Scientist: The target is maltose O-acetyltransferase from Streptococcus mitis: MISEYQKMIAGEVYRPSDPELRALAQASRQKQSAFNKEEDPLKWAEIIKDWFGSTGQNLYINPRLVVNYGVNIHLGENFYSNWNLTMLDVCPIRIGDNAMIGPNCQFLTPLHPLDPQERNSASLLLSEIISGLEEVSLSFLE

The starting nanobody, numbered sequentially along the chain: QVQLVETGGGLVQPGGSLRLSCTASGFDISNFWMTWYRQAPGKQRELVAVIGRLGKTTNYTDSVRGRFTISRDNTKNMVYLQMNSLKPEDTAVYYCNVVGSNSWGQGTQVTVSS

Predicted structure:
Amino acid sequence: MISEYQKMIAGEVYRPSDPELRALAQASRQKQSAFNKEEDPLKWAEIIKDWFGSTGQNLYINPRLVVNYGVNIHLGENFYSNWNLTMLDVCPIRIGDNAMIGPNCQFLTPLHPLDPQERNSASLLLSEIISGLEEVSLSFLE
Amino acid sequence: QVQLVETGGGLVQPGGSLRLSCTASGFDISNFWMTWYRQAPGKQRELVAVIGRLGKTTNYTDSVRGRFTISRDNTKNMVYLQMNSLKPEDTAVYYCNVVGSNSWGQGTQVTVSS
């Protein structure tokens, strides 16, 4: 049987109340709070490396950071982000090497199923805005 | 070949302890969040614990919080579950997995005899 996690990352209808998804979201809220309160920049990277799905060795993300799960975020080497990064990673977000992200940037994937009549063709807009990205997966399906 | 093998189960008295191990082969667990699940007879498989890639982020289902501890050793490609203060309600087959995977090993039986 397909898990609610697999439905979520595929952009299908899923139940956010599923115990696994709740545990991941809860862990993410704890990491988000810890990251946004941490004043030592060297510890910022340690928190992200434990939390995110994958990263390179060198990364720098300025607080404040908002994510759904973190586990669905995959960063390449030498990732840099300025303040107020938002990454709504219900579906996977994949960013390549040497990305430099300006302040107040948002990477948004669908948060809930949409009525099929209201869905537009899903498209990846992040690679058009951010130099160095290999691919960012967006899903507006289901 | 990708494989997860659970060991360490057994028969234990209420209040006792067991430590489960999960050995991964064919892939590197350091790239994944890992879980423990359990399945009691006649029940659906339920989440027990999750752990982040470096072992610093953990979470637990309420019924085991404070009694069970998930940990990992990425250099040995292993995940662990330390189970303390065991109750008859903890009797189940225990499975480890990668977050979101629907591929299950054989698990390891834990029996808490009252």

Colleague: Every structure and effect on binding here is a computational prediction, not a measurement.

Scientist: Tell me whether the binder mutations Trp33→Ala in CDR1 and Val99→Lys in CDR3 together affect binding.

Colleague: They seem to: predicted binding weakens. Neither the starting design nor this variant has a reliable pose, so contacts can't explain the drop, and neither mutation can be blamed alone.

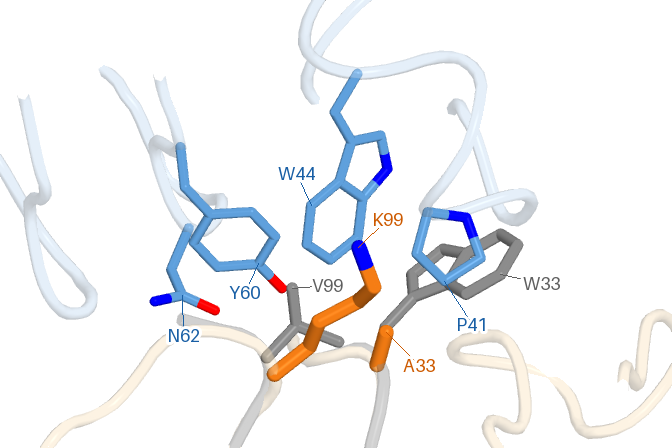
Trp33→Ala and Val99→Lys near target Pro41, Trp44, Tyr60 and Asn62, with the old binder laid onto the new pose, old side chains gray, new ones orange and target residues blue. In every panel, a dashed line is a polar contact in that particular model; a bond that most other predictions lack is treated as absent in the text.

Scientist: Does Arg53→Trp, in CDR2, bind more tightly than the starting design?

Colleague: No, binding is predicted to be weaker. A flexible, positive side chain becomes a bulky aromatic one, but with both poses uncertain, the cause is unclear.

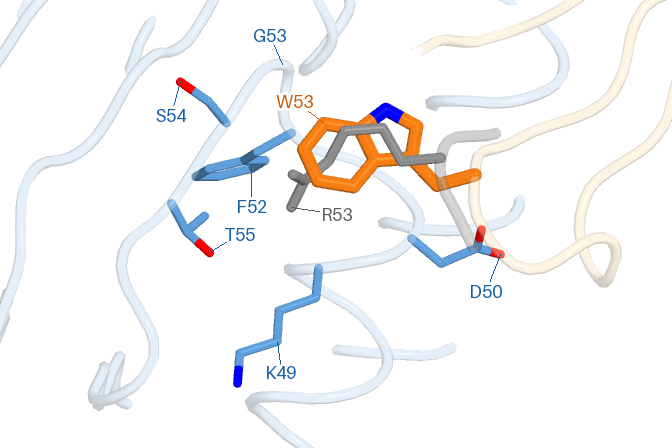
Arg53→Trp with target Lys49, Asp50 and Phe52.

Scientist: True or false: Gly52→Ser, also in CDR2, strengthens binding.

Colleague: True, predicted binding improves. The glycine version had no dependable pose, whereas Ser52 hydrogen-bonds to the target's Asp50. A small hydroxyl group suits a carboxylate and may help anchor the loop. This becomes the best design so far.

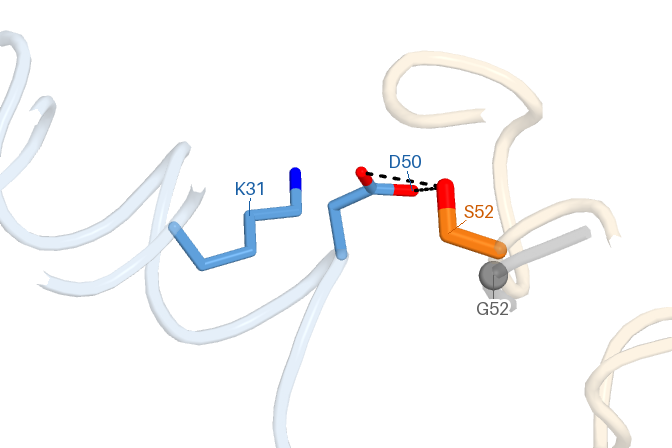
Gly52→Ser with target Lys31 and Asp50.

Scientist: What would you expect from adding Gly55→Met in that loop?

Colleague: Expect much weaker binding. The backbone of Gly55 hydrogen-bonds to target Asp50, but with methionine the binder has no convincing placement. Glycine allows backbone angles that other residues resist, and this turn may need them.

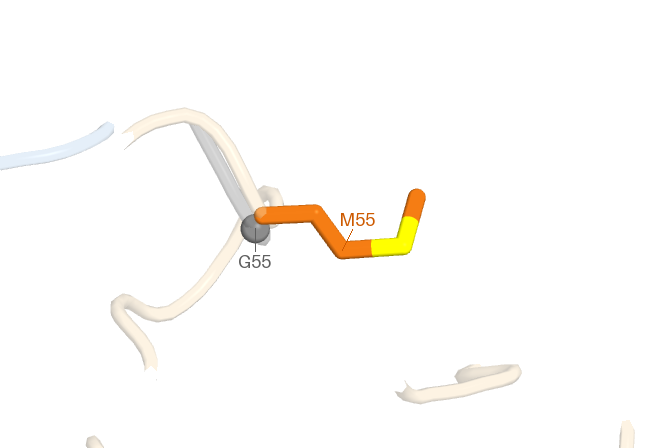
Gly55→Met, with no target residue close enough to be drawn.

Scientist: Does Ser52→Trp enhance binding?

Colleague: No, it sharply reduces predicted binding. The serine that bonded to target Asp50 is gone, and the pose becomes uncertain. Tryptophan is probably too large to offer its own hydrogen bond in the same place, so Ser52 stays.

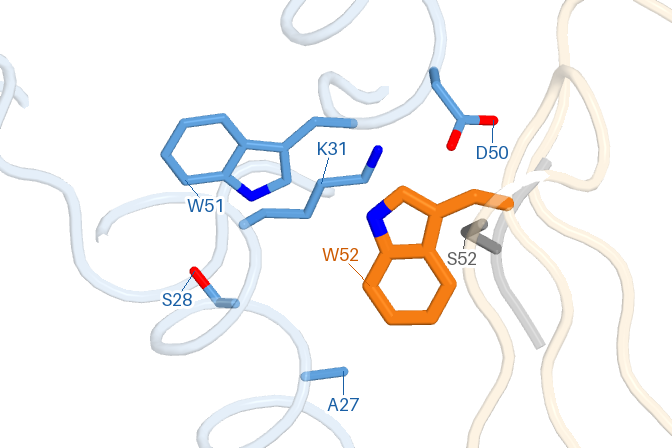
Ser52→Trp with target Ala27, Lys31, Asp50 and Trp51.

Scientist: Would Gly55→Leu bind more tightly or more loosely than the best design so far?

Colleague: Far more loosely, by the prediction. As with methionine, no trustworthy pose remains to preserve the backbone bond to target Asp50. Both results suggest the turn needs glycine's flexibility or lack of bulk.

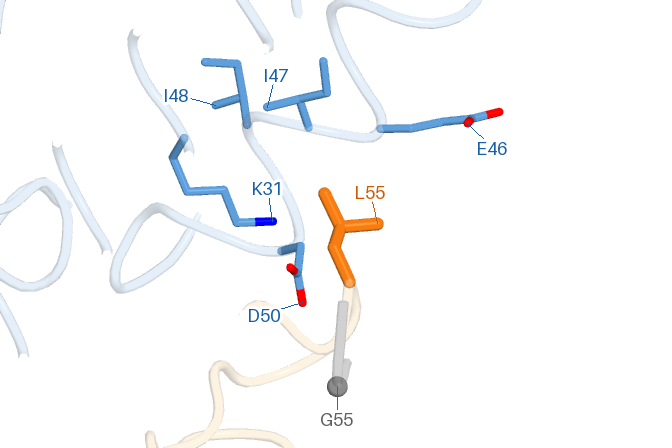
Gly55→Leu laid onto the earlier design's pose, with target Glu46, Ile47 and Asp50.

Scientist: Tell me whether Lys56→Phe in CDR2, together with Val99→Ser, affects binding.

Colleague: It seems to: modelled binding weakens greatly. Lys56 rested against target Asp50, and Val99 against target Tyr5 and Leu24, while the variant has no reliable pose. A polar serine may suit that hydrophobic patch poorly, but this step can't separate the two mutations.

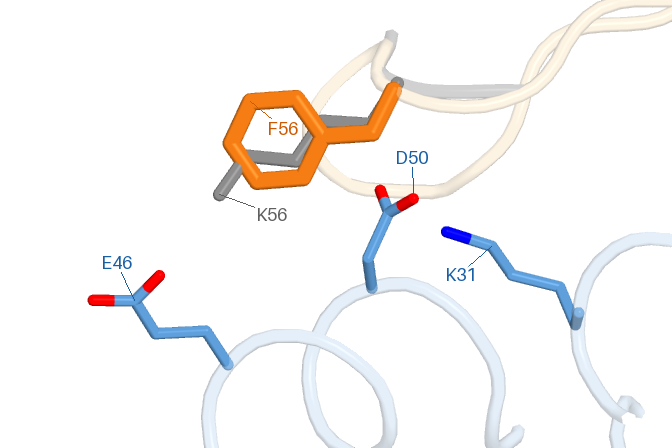
Lys56→Phe with target Lys31, Glu46 and Asp50.

Scientist: Does the Gly100→His variant, in CDR3, bind more tightly?

Colleague: No, the prediction is weaker binding. Gly100 uses its backbone to hydrogen-bond with the target's Ser3 and Glu20. Histidine leaves the pose in doubt, perhaps because its ring prevents such a close approach.

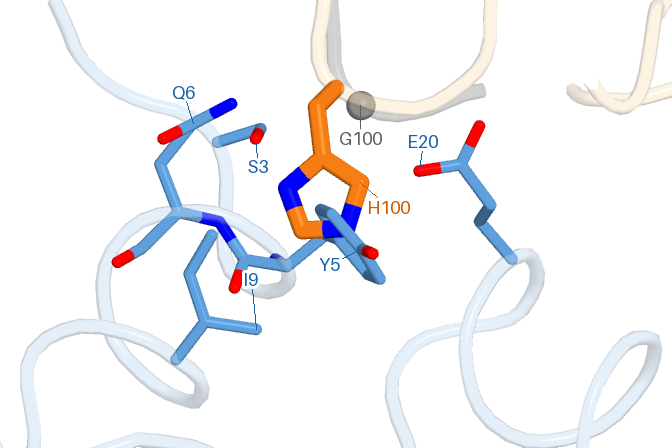
Gly100→His laid onto the earlier design's pose, with target Ser3, Gln6 and Glu20.

Scientist: True or false: Gly100→Arg strengthens binding.

Colleague: False; computed binding gets much weaker. Arginine could in principle pair with target Glu20, yet glycine's backbone bonds give way to an unsettled pose. Space or backbone shape seems to matter more here than complementary charge.

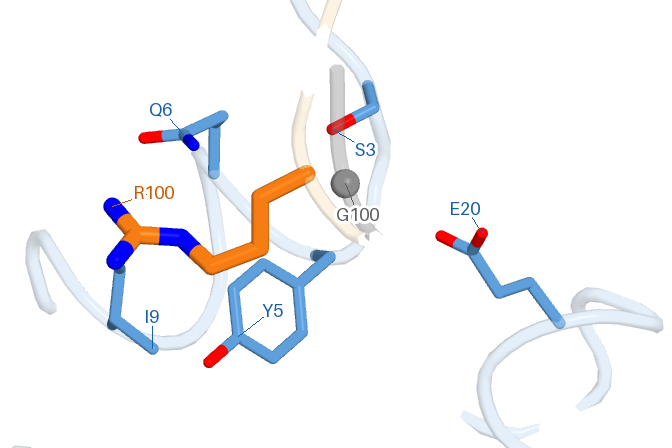
Gly100→Arg laid onto the earlier design's pose, with target Ser3, Tyr5 and Glu20.

Scientist: What would you expect from Asn59→Asp in CDR2, combined with Gly100→Ser?

Colleague: Much weaker binding, likely. Asn59 hydrogen-bonded to target Gln26 and the backbone of target Ala23, and the variant can't be placed with confidence. Aspartate cannot donate hydrogen bonds as asparagine does, and even serine may disturb the close fit of Gly100. Either or both could be responsible.

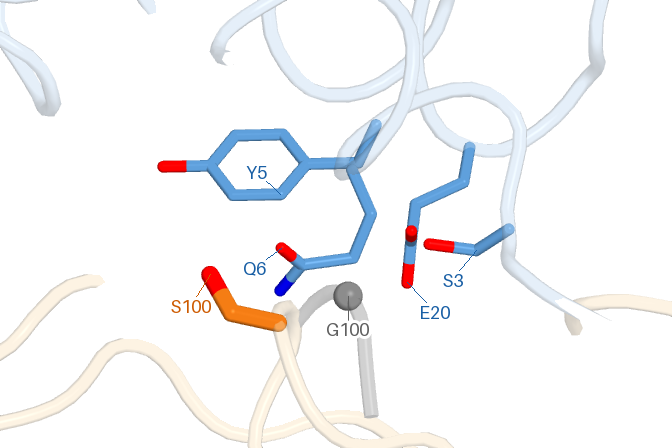
Gly100→Ser laid onto the earlier design's pose, with target Ser3, Gln6 and Glu20.

Scientist: Does Arg53→Lys enhance binding?

Colleague: Yes, it enhances predicted binding. Arginine hydrogen-bonded to the target backbone at Lys49 and Phe52. Lysine keeps those bonds, reaches the backbone of target Gly53, and lies against target Asp50, bonding through its own backbone to that residue's backbone and side chain. Its compact charged tip may let the loop sit closer. Lys53 joins Ser52 in the best design so far.

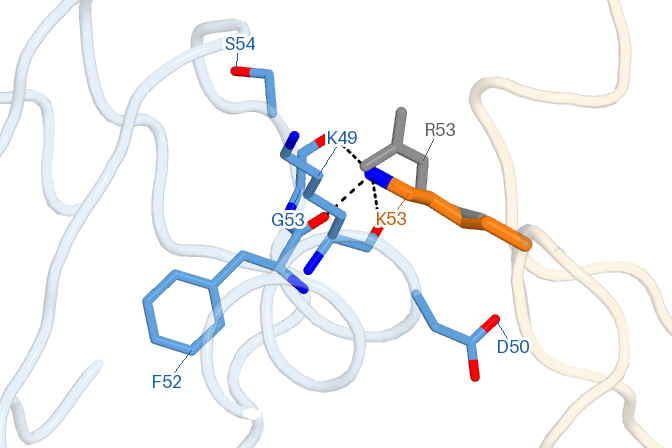
Arg53→Lys with target Lys49, Asp50, Phe52 and Gly53.

Scientist: Would Asn102→Leu, in CDR3, bind more tightly or more loosely?

Colleague: More tightly, according to the model. Asparagine hydrogen-bonded to the backbone of target Met1, whereas leucine nestles against Met1, Ile2 and Ser3. Covering this partly hydrophobic end of the target chain plausibly pays better than an exposed hydrogen bond. Leu102 is carried forward.

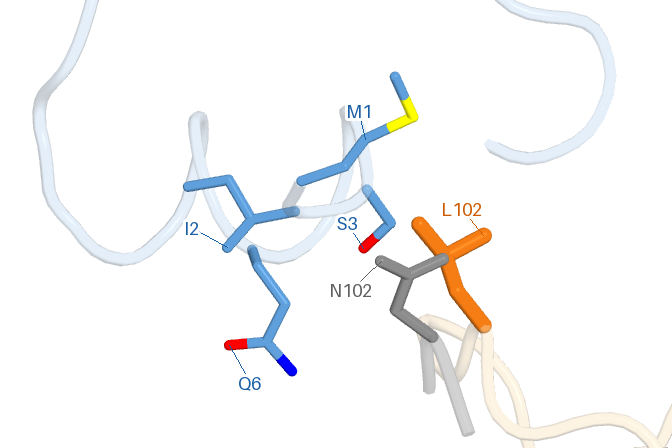
Asn102→Leu with target Met1, Ile2 and Ser3.

Scientist: Tell me whether Lys56→Tyr affects binding.

Colleague: It doesn't appear to; predicted binding is about the same. In the best design so far, Lys56 forms a salt bridge with target Glu46 and leans on target Asp50. Tyrosine keeps only the packing, so the salt bridge seems dispensable. Tolerance of an aromatic ring also points suspicion at Val99→Ser in the earlier pair, without settling it. Lysine stays.

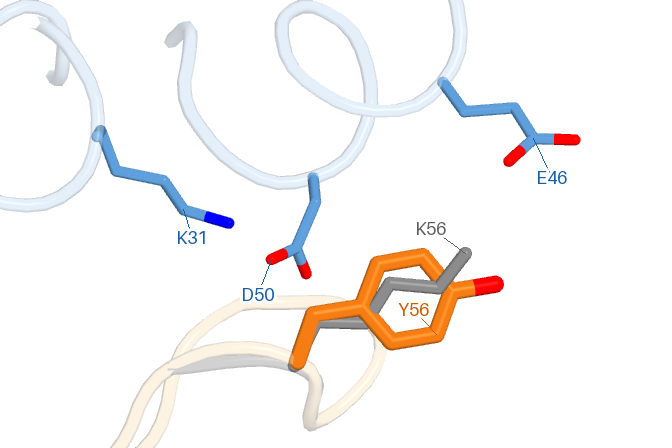
Lys56→Tyr with target Lys31, Glu46 and Asp50.

Scientist: Does the Leu54→Thr variant, in CDR2, bind more tightly?

Colleague: No, predicted binding is far weaker. Threonine keeps the backbone bond to target Asp50 and replaces leucine's packing there with a side-chain hydrogen bond. Elsewhere, binder Trp33 gains a bond to Asp50's backbone, and binder Leu47 and Asn59 pick up packing. But Trp33 leaves target Leu24, Gly100 loses its bond to target Ser3, and Leu102 leaves target Met1. Leucine may help seat the whole binder, which an extra hydrogen bond doesn't make up for.

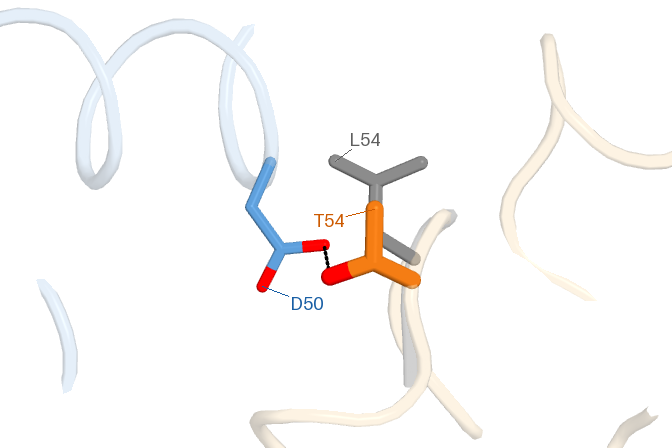
Leu54→Thr with target Asp50.

Scientist: True or false: Thr35→Gln in CDR1, with Leu102→Gln, strengthens binding.

Colleague: False; modelled binding falls steeply. Thr35 only grazed target Glu20, and Gln35 hydrogen-bonds to it. Gln102, though, rests on target Gln6 instead of Met1, Ile2 and Ser3. Binder Trp33 again trades target Leu24 for Asp50's backbone, binder Leu47 shifts from target Pro19 to Glu20, and Gly100 loses its bond to target Ser3. Lost hydrophobic packing may outweigh the polar gains, although neither mutation is isolated.

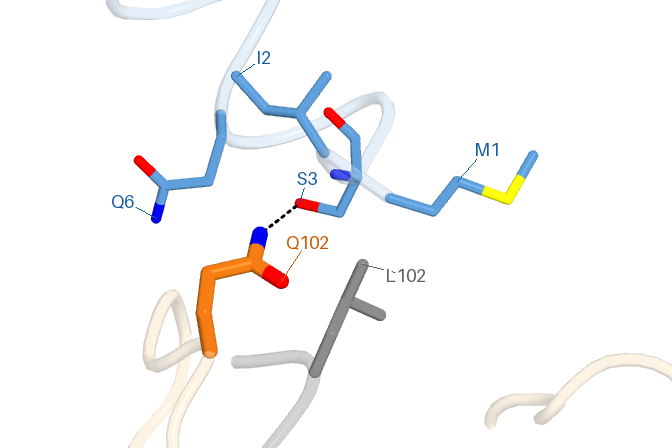
Leu102→Gln with target Met1, Ile2, Ser3 and Gln6.

Scientist: What would you expect from Lys56→Glu with Asn59→Val?

Colleague: Stronger binding, probably, and both mutations are kept. Val59 gives up asparagine's hydrogen bond to target Gln26 and packs along the target helix at Ala23, Gln26 and Ala27, whose alanines suit a small nonpolar partner. Glu56 loses the salt bridge and sits against target Glu46 and Asp50, close to like charges, which doesn't explain a gain. Valine may be compensating, but neither mutation can take the credit alone.

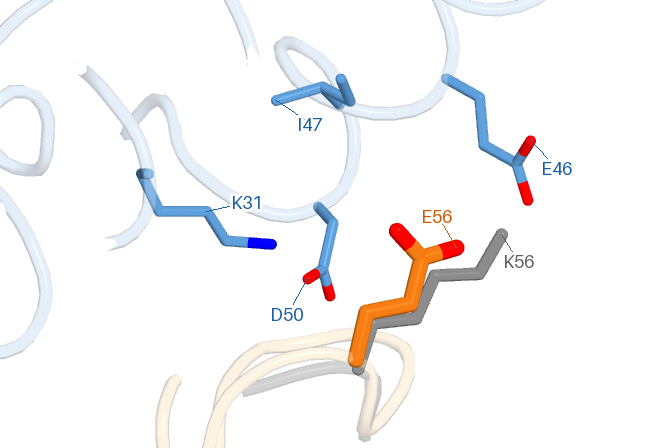
Lys56→Glu with target Lys31, Glu46 and Asp50.

Scientist: Which design comes out best overall?

Colleague: That one, carrying Gly52→Ser, Arg53→Lys, Lys56→Glu, Asn59→Val and Asn102→Leu. It is predicted to bind far better than the start, with a confidently modelled interface.

Its sequence is: QVQLVETGGGLVQPGGSLRLSCTASGFDISNFWMTWYRQAPGKQRELVAVISKLGETTVYTDSVRGRFTISRDNTKNMVYLQMNSLKPEDTAVYYCNVVGSLSWGQGTQVTVSS

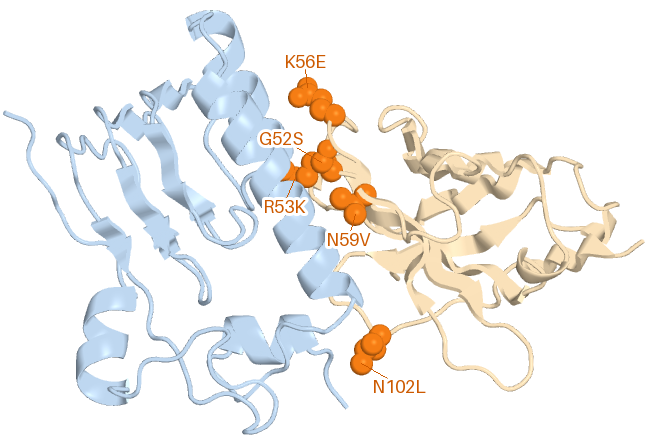
The final complex, with the target pale blue, the binder pale orange and side chains that differ from the start as orange spheres.

Scientist: What does this target want from a binder?

Colleague: The predictions favor a CDR2 that closes around the target's Asp50. That means a small hydrogen-bond donor at binder position 52, lysine at 53 to reach the target backbone, leucine at 54 for packing, and glycine at 55. Position 56 looks permissive, with no apparent need for a positive charge.

Along the target's helices, they favor nonpolar packing: binder Trp33 against Leu24, Ala27, Trp51 and Val71, binder Val59 against Ala23, Gln26 and Ala27, and binder Val99 against Tyr5, Glu20 and Leu24. These positions changed only in paired mutations, so their individual worth is less certain. The binder's Tyr37, Leu47 and Thr57, never varied, contact target Glu20, Pro19 and Lys31 respectively.

Near the start of the target chain, the predictions favor glycine at binder position 100, its backbone bonding to Ser3, Gln6 and Glu20, and leucine at 102 covering Met1, Ile2 and Ser3. They argue against bulky side chains at 52, 55 and 100, and against giving up hydrophobic packing for an extra hydrogen bond.